Engineer: An arginine juts from a helix of our target, the RNA-binding protein KhpA from Acidobacteriota, and both chains of the starting antibody Fv meet it.

Target: MSAAEDLLAVVRLLVDDPKATRVEEVAAGGAIELRLGVTEADRGKVIGRRGRTIDALRALAHARGEREGRDYAVELLED

Starting binder: VH: QVQLQQSGAELARPGASVKLSCKATGYNFTSGEMQWVKQRPGQGMEWIGAIRPFSGFARYTQKFKGKATLTADKSSSTAFMQLRSLASEDSAVYYCARPGAPYRYYALDYWGQGTTLTVSS VL: QAVVTQESALTTSPGETVTLTCRSSTGIDEDLHVVNWVQEKPDHLFTGLIGGTSDRFPGVPARFSGSLIGDKAALTITGAQTEDEAIYFCALWNETYSVFGGGTKLTVL

In silico complex, binder last:
């Protein structure tokens, strides 16, 4: 599964509106931006207290990037 | 040991451009991102932008779009910031800084020593 | 965009507990916001103290702690020391960039 598909699957488990959740993958050379969109009401569920949830998502993407020789960056979109 | 070594003081005239550098040692330069901060006396600190050296992708605050351009050279482990159309309000100390952990993008542990830019007519 | 406000100056004495505060014009919600703290010592010597609102960076003395108190972020120095005389900035992280406060000058007499 792609990094975007994995991220989307995890985030859909975290949010109240999984149907509005999206991940856009933007590739440039060895880098992949994972642009994550959720509803405004769900932003806190993705960020988590003290940012711990989104840090964990970014840590998983970073670990995958180290294995694959790629740069996976998770960006939480504003509306 | 992580170290960010910035280029020396710059003196420029209004309307000119300047390119500031930040050489990174002691870690994998292409892991995570490098961020840039502006400090003016009495004005506090302003976040300018960040670059991911692996990809070359950069992002900026709205205020610095069109003013600053961030680049990186992976072979020299050096990040650059170009400031164009200089004006007196661009006189400041500019810092590069990086997160202590690559996945905590904004928790800036390591800072360069700063580069003083003076714009005078 | 949020405006982040800190005390301009505070004075304490060695051994005392002092708390620096950081507030945002739009409020600080622990479910949405992360606050970081940075120390500036003379000659532009910046070091990170606290990331993720409460997490000390490696090597930061245990007397420094970060927390949220009501709608404000706080940096508490328990048992201040003379070398803690510095300017302290908070930075509110909004998932894209940091908004810095104006800095608090801490004097230790």
């Amino acid at each position: 599964m792609s990094a975007a598909e994995d991220l989307l699957a995890v985030v859909r488990l975290l949010v109240d509106d999984p149907k509005a959740t999206r991940v856009e993958e933007v590739a440039a050379g060895g880098a992949i931006e994972l642009r994550l969109g959720v509803t405004e009401a769900d932003r806190g569920k993705v960020i988590g207290r003290r940012g711990r949830t989104i840090d964990a998502l970014r840590a998983l993407a970073h670990a995958r990037g180290e294995r694959e020789g790629r740069d996976y960056a998770v960006e939480l979109l504003e509306d | 040991q992580v170290q960010l070594q910035q280029s020396g003081a710059e003196l420029a005239r209004p309307g000119a451009s300047v390119k500031l550098s930040c050489k990174a040692t002691g870690y994998n330069f292409t892991s995570g991102e490098m961020q840039w901060v502006k400090q003016r006396p009495g004005q506090g600190m302003e976040w300018i932008g960040a670059i991911r050296p692996f990809s070359g992708f950069a992002r900026y605050t709205q205020k610095f779009k069109g003013k600053a351009t961030l680049t990186a050279d992976k072979s020299s482990s050096t990040a650059f910031m170009q400031l164009r159309s200089l004006a007196s309000e661009d006189s400041a100390v500019y810092y590069c800084a990086r997160p202590g952990a690559p996945y905590r993008y904004y928790a800036l542990d390591y800072w360069g020593q700063g580069t003083t830019l003076t714009v005078s007519s | 965009q949020a405006v982040v406000t800190q005390e301009s100056a505070l004075t304490t004495s060695p051994g005392e507990t002092v708390t620096l505060t950081c507030r945002s014009s739009t409020g600080i919600d622990e479910d949405l916001h992360v606050v970081n703290w940075v120390q500036e010592k003379p000659d532009h010597l910046f070091t990170g103290l606290i990331g993720g609102t409460s997490d000390r960076f490696p090597g930061v003395p245990a007397r420094f702690s970060g927390s949220l108190i009501g709608d404000k972020a706080a940096l508490t120095i328990t048992g201040a020391q003379t070398e803690d005389e510095a300017i302290y900035f908070c930075a509110l992280w909004n998932e894209t960039y940091s908004v810095f406060g104006g800095g608090t000058k801490l004097t230790v007499l």

Analyst: That is Arg58. Every structure and outcome here is computed, and none is measured. Numbering is sequential along each chain. Binder residues carry HC for heavy chain or LC for light; unprefixed residues are the target's. Each step edits the parent, the best design so far.

Engineer: HC Ser55 rests against Ala31. Does HC S55T strengthen the binder's hold?

Analyst: No, predicted binding gets weaker. Threonine touches Ala28 instead, HC Arg52 loses its salt bridge to Asp71, and HC Phe54 and HC Phe57 lose some packing. The added methyl may displace this loop, CDR-H2.

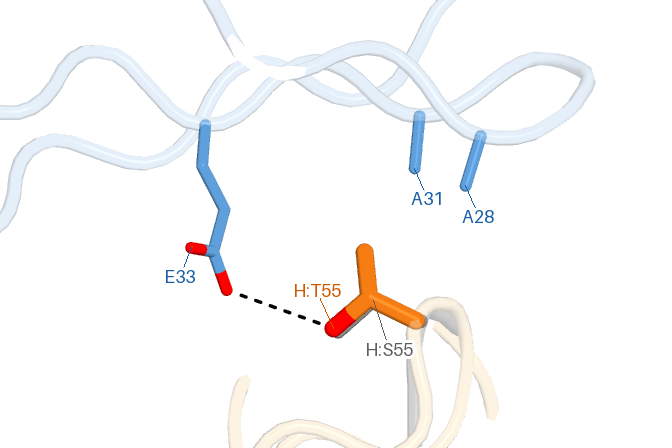
HC S55T near Ala28, Ala31 and Glu33, with the old binder overlaid on the new pose, the old side chain gray, the new orange and target residues blue. Only one of the repeated predictions is pictured each time, with dashes for its possible hydrogen bonds; the text counts only contacts that most of the models share.

Engineer: LC Asp31 only grazes Gly44, Ile47, Gly48 and Arg49. Give me a call on LC D31Y: keep, cut, or indifferent?

Analyst: Keep; predicted binding improves, and this becomes the parent. Tyrosine lies against Gly48 and Arg49. Glycine leaves the backbone exposed, which probably suits a broad, flat ring.

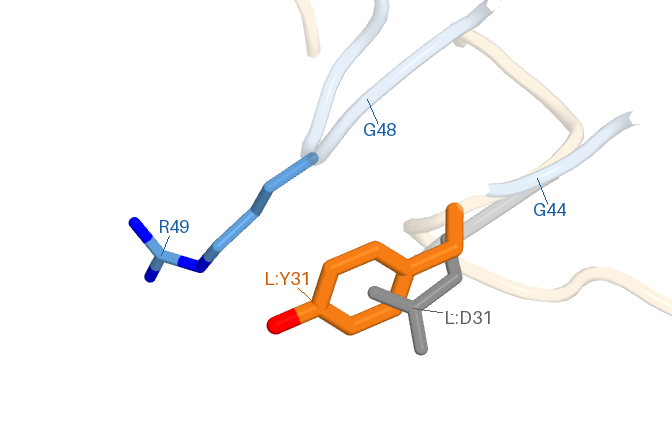
LC D31Y beside Gly44, Gly48 and Arg49.

Engineer: HC Tyr105 leans on Arg58. Suppose HC Y105K were introduced. What would happen to binding?

Analyst: Probably little change at all, by the prediction, so the parent stays. Lysine still touches Arg58 and adds a salt bridge to Glu75. Repulsion from the positive Arg58 may cancel that gain.

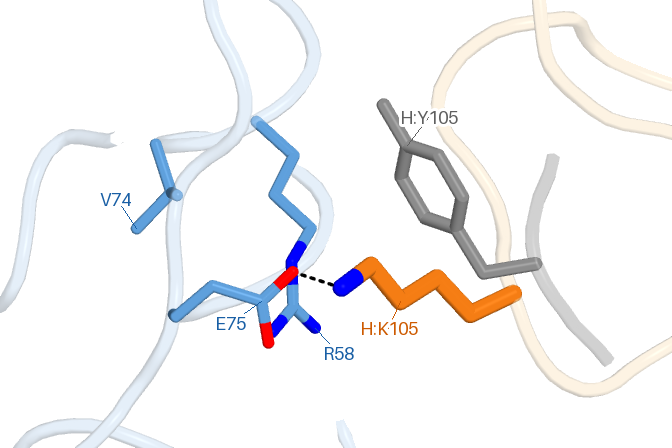
HC Y105K with Arg58, Val74 and Glu75.

Engineer: Take HC R52I, HC Y105W and LC S54E together. HC Arg52 pairs with Asp71, touches Ala73 and hydrogen-bonds to the Tyr72 backbone. HC Tyr105 meets Arg58, and LC Ser54 hydrogen-bonds to Arg50. Tighter or looser than the parent?

Analyst: Much looser, as modelled. Tryptophan adds contact with Ala73 and Val74, and glutamate pairs with Arg50, but isoleucine finds no steady partner. Losing the arginine's grip plausibly outweighs the gains, though no edit is isolated.

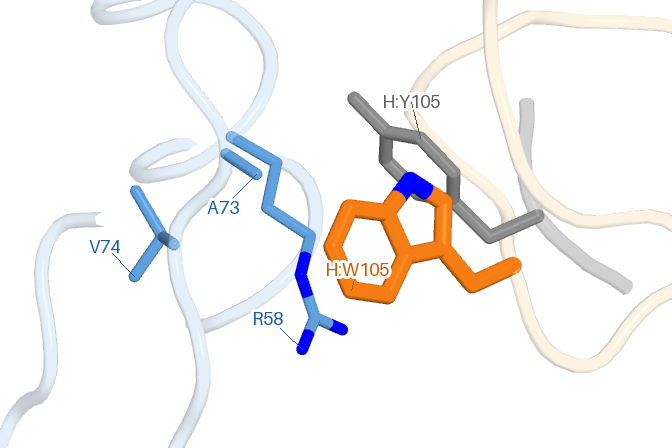
HC Y105W with Arg58, Ala73 and Val74.

Engineer: HC Phe57 covers Ala28, Ala31 and Glu33. LC Glu30 pairs with Arg49 and shares a backbone hydrogen bond with Arg50. LC Glu95 pairs with Arg58 and touches Ile47 and Ile54. Do HC F57I, LC E30W and LC E95M together strengthen the hold?

Analyst: No, computed binding gets far weaker. Isoleucine reaches only Ala28, and methionine only Ile47. Tryptophan lies along Arg49 and Arg50, preserving the backbone bond. Both salt bridges disappear, and nonpolar contact seems a poor substitute, though the shares of blame are unclear.

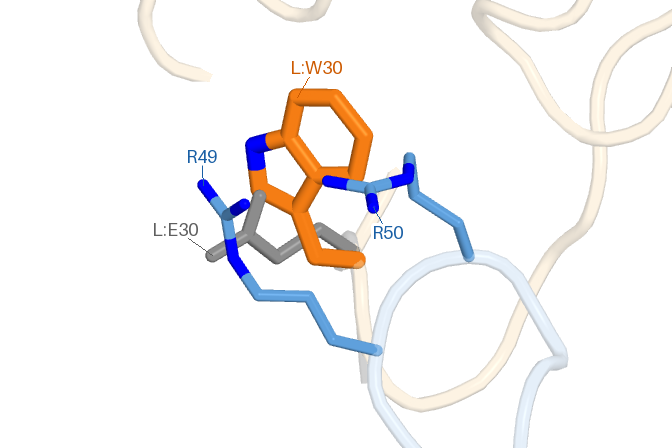
LC E30W beside Arg49 and Arg50.

Engineer: HC Tyr106 hydrogen-bonds to Asp55, LC Leu32 sits against Arg43, and LC Asp55 pairs with the target's Arg52. Your call on HC Y106I, LC L32I and LC D55E?

Analyst: Cut; predicted binding worsens sharply. Glutamate retains the salt bridge, but HC Ile106 merely skims Asp55, and LC Ile32 leaves Arg43 and hardly reaches Ile47. The missing hydrogen bond and packing are the likeliest costs.

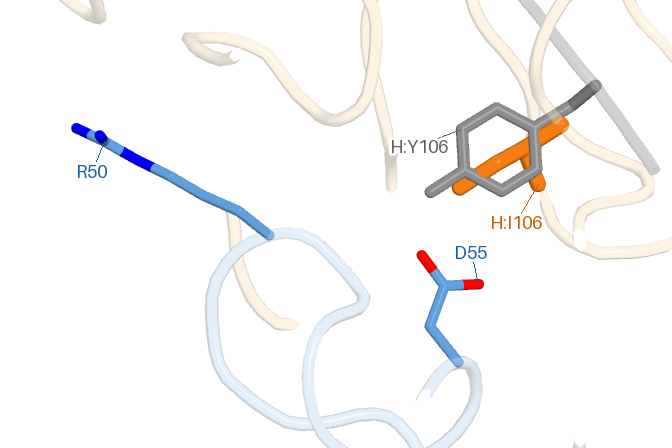
HC Y106I with Arg50 and Asp55.

Engineer: HC Phe54 spans Gly69, Arg70 and Asp71, and HC Phe57 covers Ala28, Ala31 and Glu33. HC Arg104 has no stable contact in this parent. What would HC F54I, HC F57L and HC R104A do?

Analyst: Little change is expected, and the parent stays. Isoleucine keeps Asp71, leucine keeps Ala31 and Glu33, and alanine brushes Asp55. This suggests that neither ring is essential here.

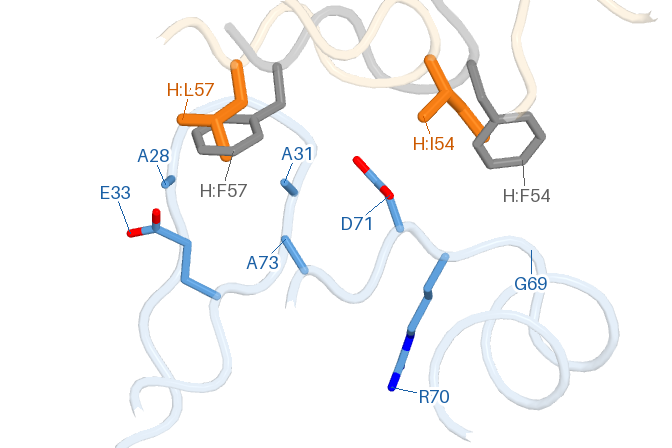
HC F57L and HC F54I among Ala28, Ala31, Glu33, Gly69, Arg70 and Asp71.

Engineer: LC Leu32 contacts Arg43. Is the LC L32Y variant tighter or looser than the parent?

Analyst: Looser, in the prediction. Tyrosine keeps Arg43 and adds Gly44, so the contacts don't explain the loss. Touching more of the target need not mean fitting it better.

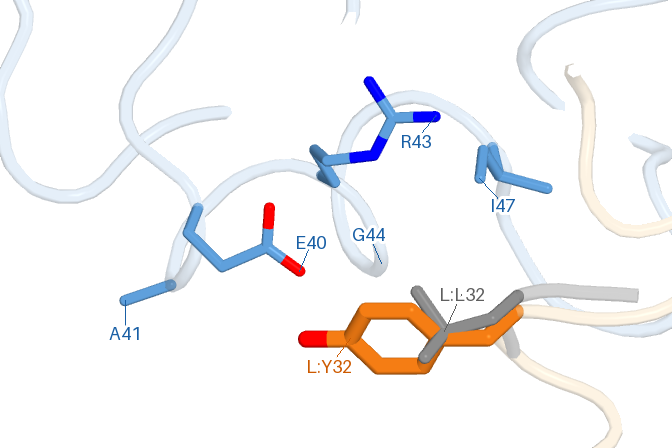
LC L32Y near Glu40, Arg43, Gly44 and Ile47.

Engineer: HC Phe54 still spans Gly69 through Asp71, HC Phe57 covers Ala28, Ala31 and Glu33, and HC Tyr105 meets Arg58. Does combining HC F54E, HC F57R and HC Y105K strengthen the hold?

Analyst: Yes, it strengthens predicted binding, and all three join LC Tyr31 in the parent. HC Glu54 touches Gly30, Ala31 and Asp71, its backbone hydrogen-bonding to that of Gly30. HC Arg57 touches Ala28 and pairs with Glu33, despite nearby Arg35. HC Lys105 pairs with Glu75 beside Arg58. Since lysine alone is neutral, the gain probably involves the CDR-H2 edits, whose polar contacts may suit these partly acidic strands.

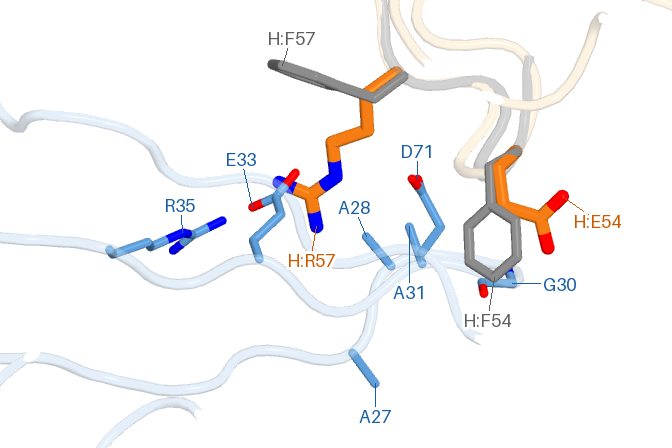
HC F57R and HC F54E near Ala28, Gly30, Glu33, Arg35 and Asp71, with the old binder overlaid on the new pose.

Engineer: LC Glu95 now touches Ile47 and pairs with Arg58. LC E95L: keep, cut, or indifferent?

Analyst: Cut; modelled binding worsens greatly. Leucine keeps Ile47 but cannot form the salt bridge, and LC Leu32 slips off Arg43. This single edit suggests that Arg58 needs a countercharge, perhaps especially with HC Lys105 close by.

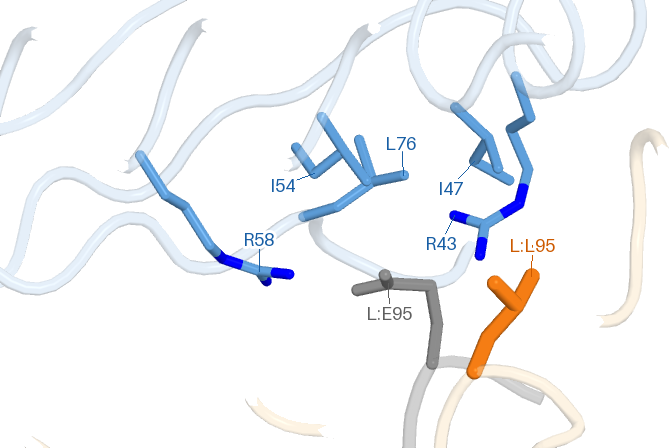
LC E95L among Arg43, Ile47, Ile54, Arg58 and Leu76.

Engineer: HC Tyr103 lies along Arg58, Ala59 and His62. LC Asp55 pairs with the target's Arg52, and LC Glu95 meets Arg58 and Ile47. Suppose HC Y103K, LC D55E and LC E95R were introduced?

Analyst: Binding would probably weaken drastically. The prediction settles on no reliable arrangement, so new contacts can't be read. Placing more positive charge around Arg58 while removing its acidic partner is a plausible cause.

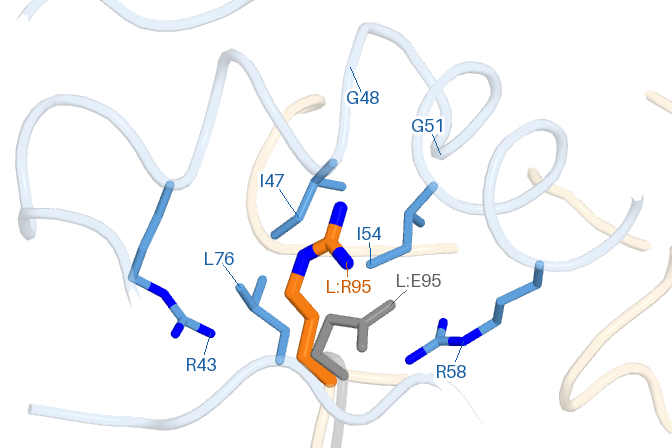
LC E95R overlaid on the earlier design's pose, near Arg43, Ile47, Ile54, Arg58 and Leu76.

Engineer: HC Ser55 now touches Ala28, HC Tyr103 covers Arg58, Ala59 and His62, and HC Arg104 pairs with Asp55. With HC S55V, HC Y103R and HC R104K, is the binder tighter or looser?

Analyst: Far looser, as computed. Valine keeps Ala28, but arginine retains only Ala59, and lysine scarcely reaches Asp55. HC Glu54 loses its Gly30 hydrogen bond and Asp71 contact, and HC Pro102 leaves His62. The damage appears spread across both loops.

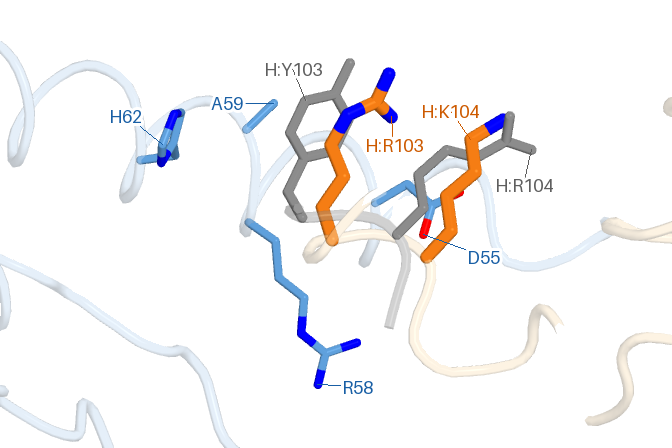
HC Y103R and HC R104K with Asp55, Arg58, Ala59 and His62.

Engineer: HC Pro102 rests on His62, HC Lys105 meets Arg58 and Glu75, and LC Tyr31 covers Gly44, Gly48 and Arg49. Does HC P102L, with the reversions HC K105Y and LC Y31D, strengthen the hold?

Analyst: No, predicted binding gets much weaker. Leucine only grazes His62, tyrosine touches just Arg58, and aspartate just Gly44. HC Arg57 picks up Glu75, but HC Arg52 loses Asp71 and Ala73. Removing the LC ring probably contributes, given its earlier benefit alone.

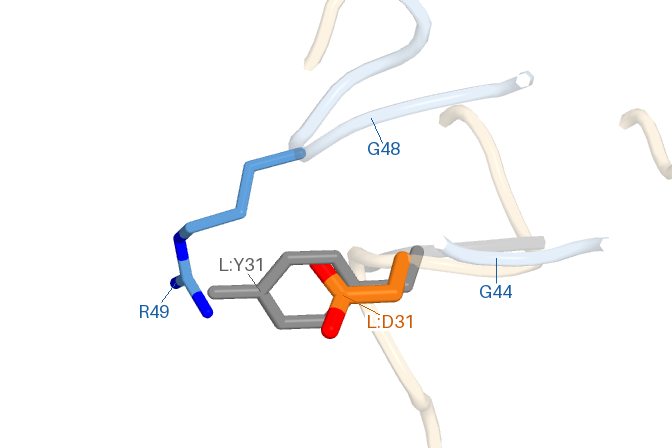
LC Y31D beside Gly44, Gly48 and Arg49.

Engineer: HC Tyr106 hydrogen-bonds to Asp55, LC Leu32 meets Arg43, and LC Thr53 touches Arg50. Your call on HC Y106P, LC L32F and LC T53N?

Analyst: Cut; computed binding worsens severely, and the placement is too uncertain to assign contacts. Proline cannot supply tyrosine's hydrogen bond and may distort CDR-H3, while phenylalanine echoes the unfavorable LC L32Y. Any of the three could contribute.

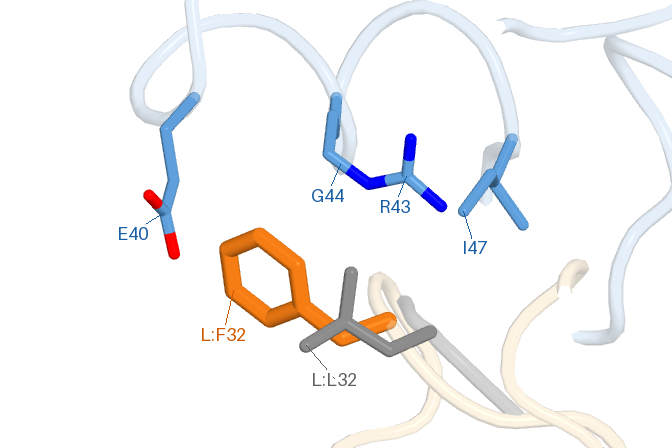
LC L32F near Glu40, Arg43, Gly44 and Ile47.

Engineer: HC Arg57 touches Ala28 and pairs with Glu33, near Arg35. What would happen with HC R57Y?

Analyst: Binding is expected to weaken greatly. Tyrosine touches Glu33 without a salt bridge and misses Ala28, while HC Glu54 loses its backbone bond to Gly30. In this parent, the charge pair may also position the loop.

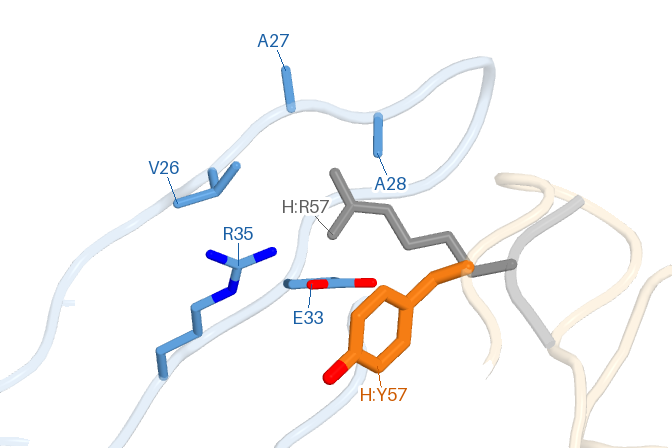
HC R57Y among Val26, Ala27, Ala28, Glu33 and Arg35.

Engineer: HC Arg52 pairs with Asp71 and rests on Ala73. Is HC R52K tighter or looser than the parent?

Analyst: Much looser, the prediction says. Lysine keeps both contacts, so they don't explain it. Arginine's flat guanidinium group may offer a hydrogen-bonding geometry that lysine cannot match.

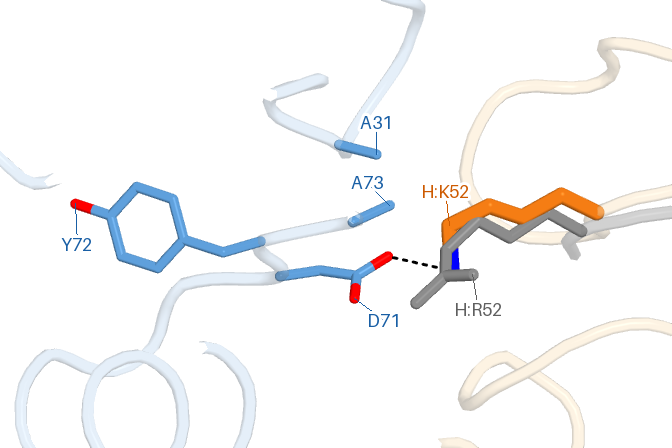
HC R52K with Ala31, Asp71, Tyr72 and Ala73.

Engineer: Which design comes out best?

Analyst: The one carrying LC D31Y, HC F54E, HC F57R and HC Y105K. It is predicted to bind far better than the start, with a confidently modelled interface.

Its sequence: VH: QVQLQQSGAELARPGASVKLSCKATGYNFTSGEMQWVKQRPGQGMEWIGAIRPESGRARYTQKFKGKATLTADKSSSTAFMQLRSLASEDSAVYYCARPGAPYRKYALDYWGQGTTLTVSS VL: QAVVTQESALTTSPGETVTLTCRSSTGIDEYLHVVNWVQEKPDHLFTGLIGGTSDRFPGVPARFSGSLIGDKAALTITGAQTEDEAIYFCALWNETYSVFGGGTKLTVL

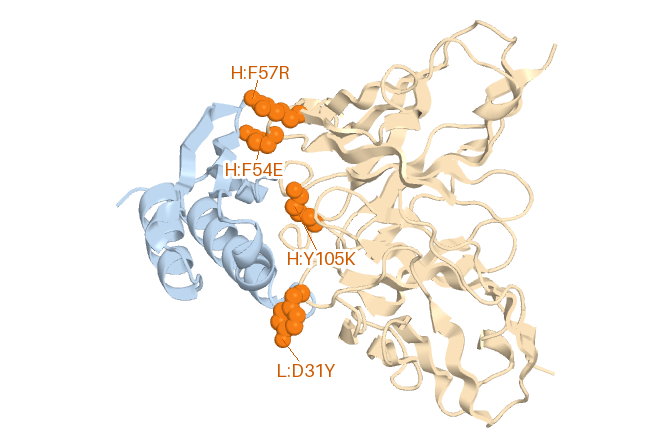
The whole final complex, target pale blue and binder pale orange, with side chains that differ from the start as orange spheres.

Engineer: What does this target want from a binder?

Analyst: The predictions favor matching its charges patch by patch. Single edits give the firmest support to LC Glu95 opposite Arg58, HC Arg57 opposite Glu33, and HC Arg52 opposite Asp71, where even lysine falls short. For shape, they favor the ring of LC Tyr31 over Gly48 and Arg49, the aliphatic LC Leu32 against Arg43, and the small HC Ser55.

Combined edits suggest, less firmly, keeping HC Pro102, HC Tyr103 and HC Tyr106 along the helix from Asp55 to His62, acidic LC Glu30 by Arg49, and HC Glu54 by Gly30. HC Lys105 is carried along without a benefit of its own being shown. The predictions argue against trading salt bridges for nonpolar bulk, crowding Arg58 with positive charge while removing its acidic partner, and assuming that a conservative edit is harmless.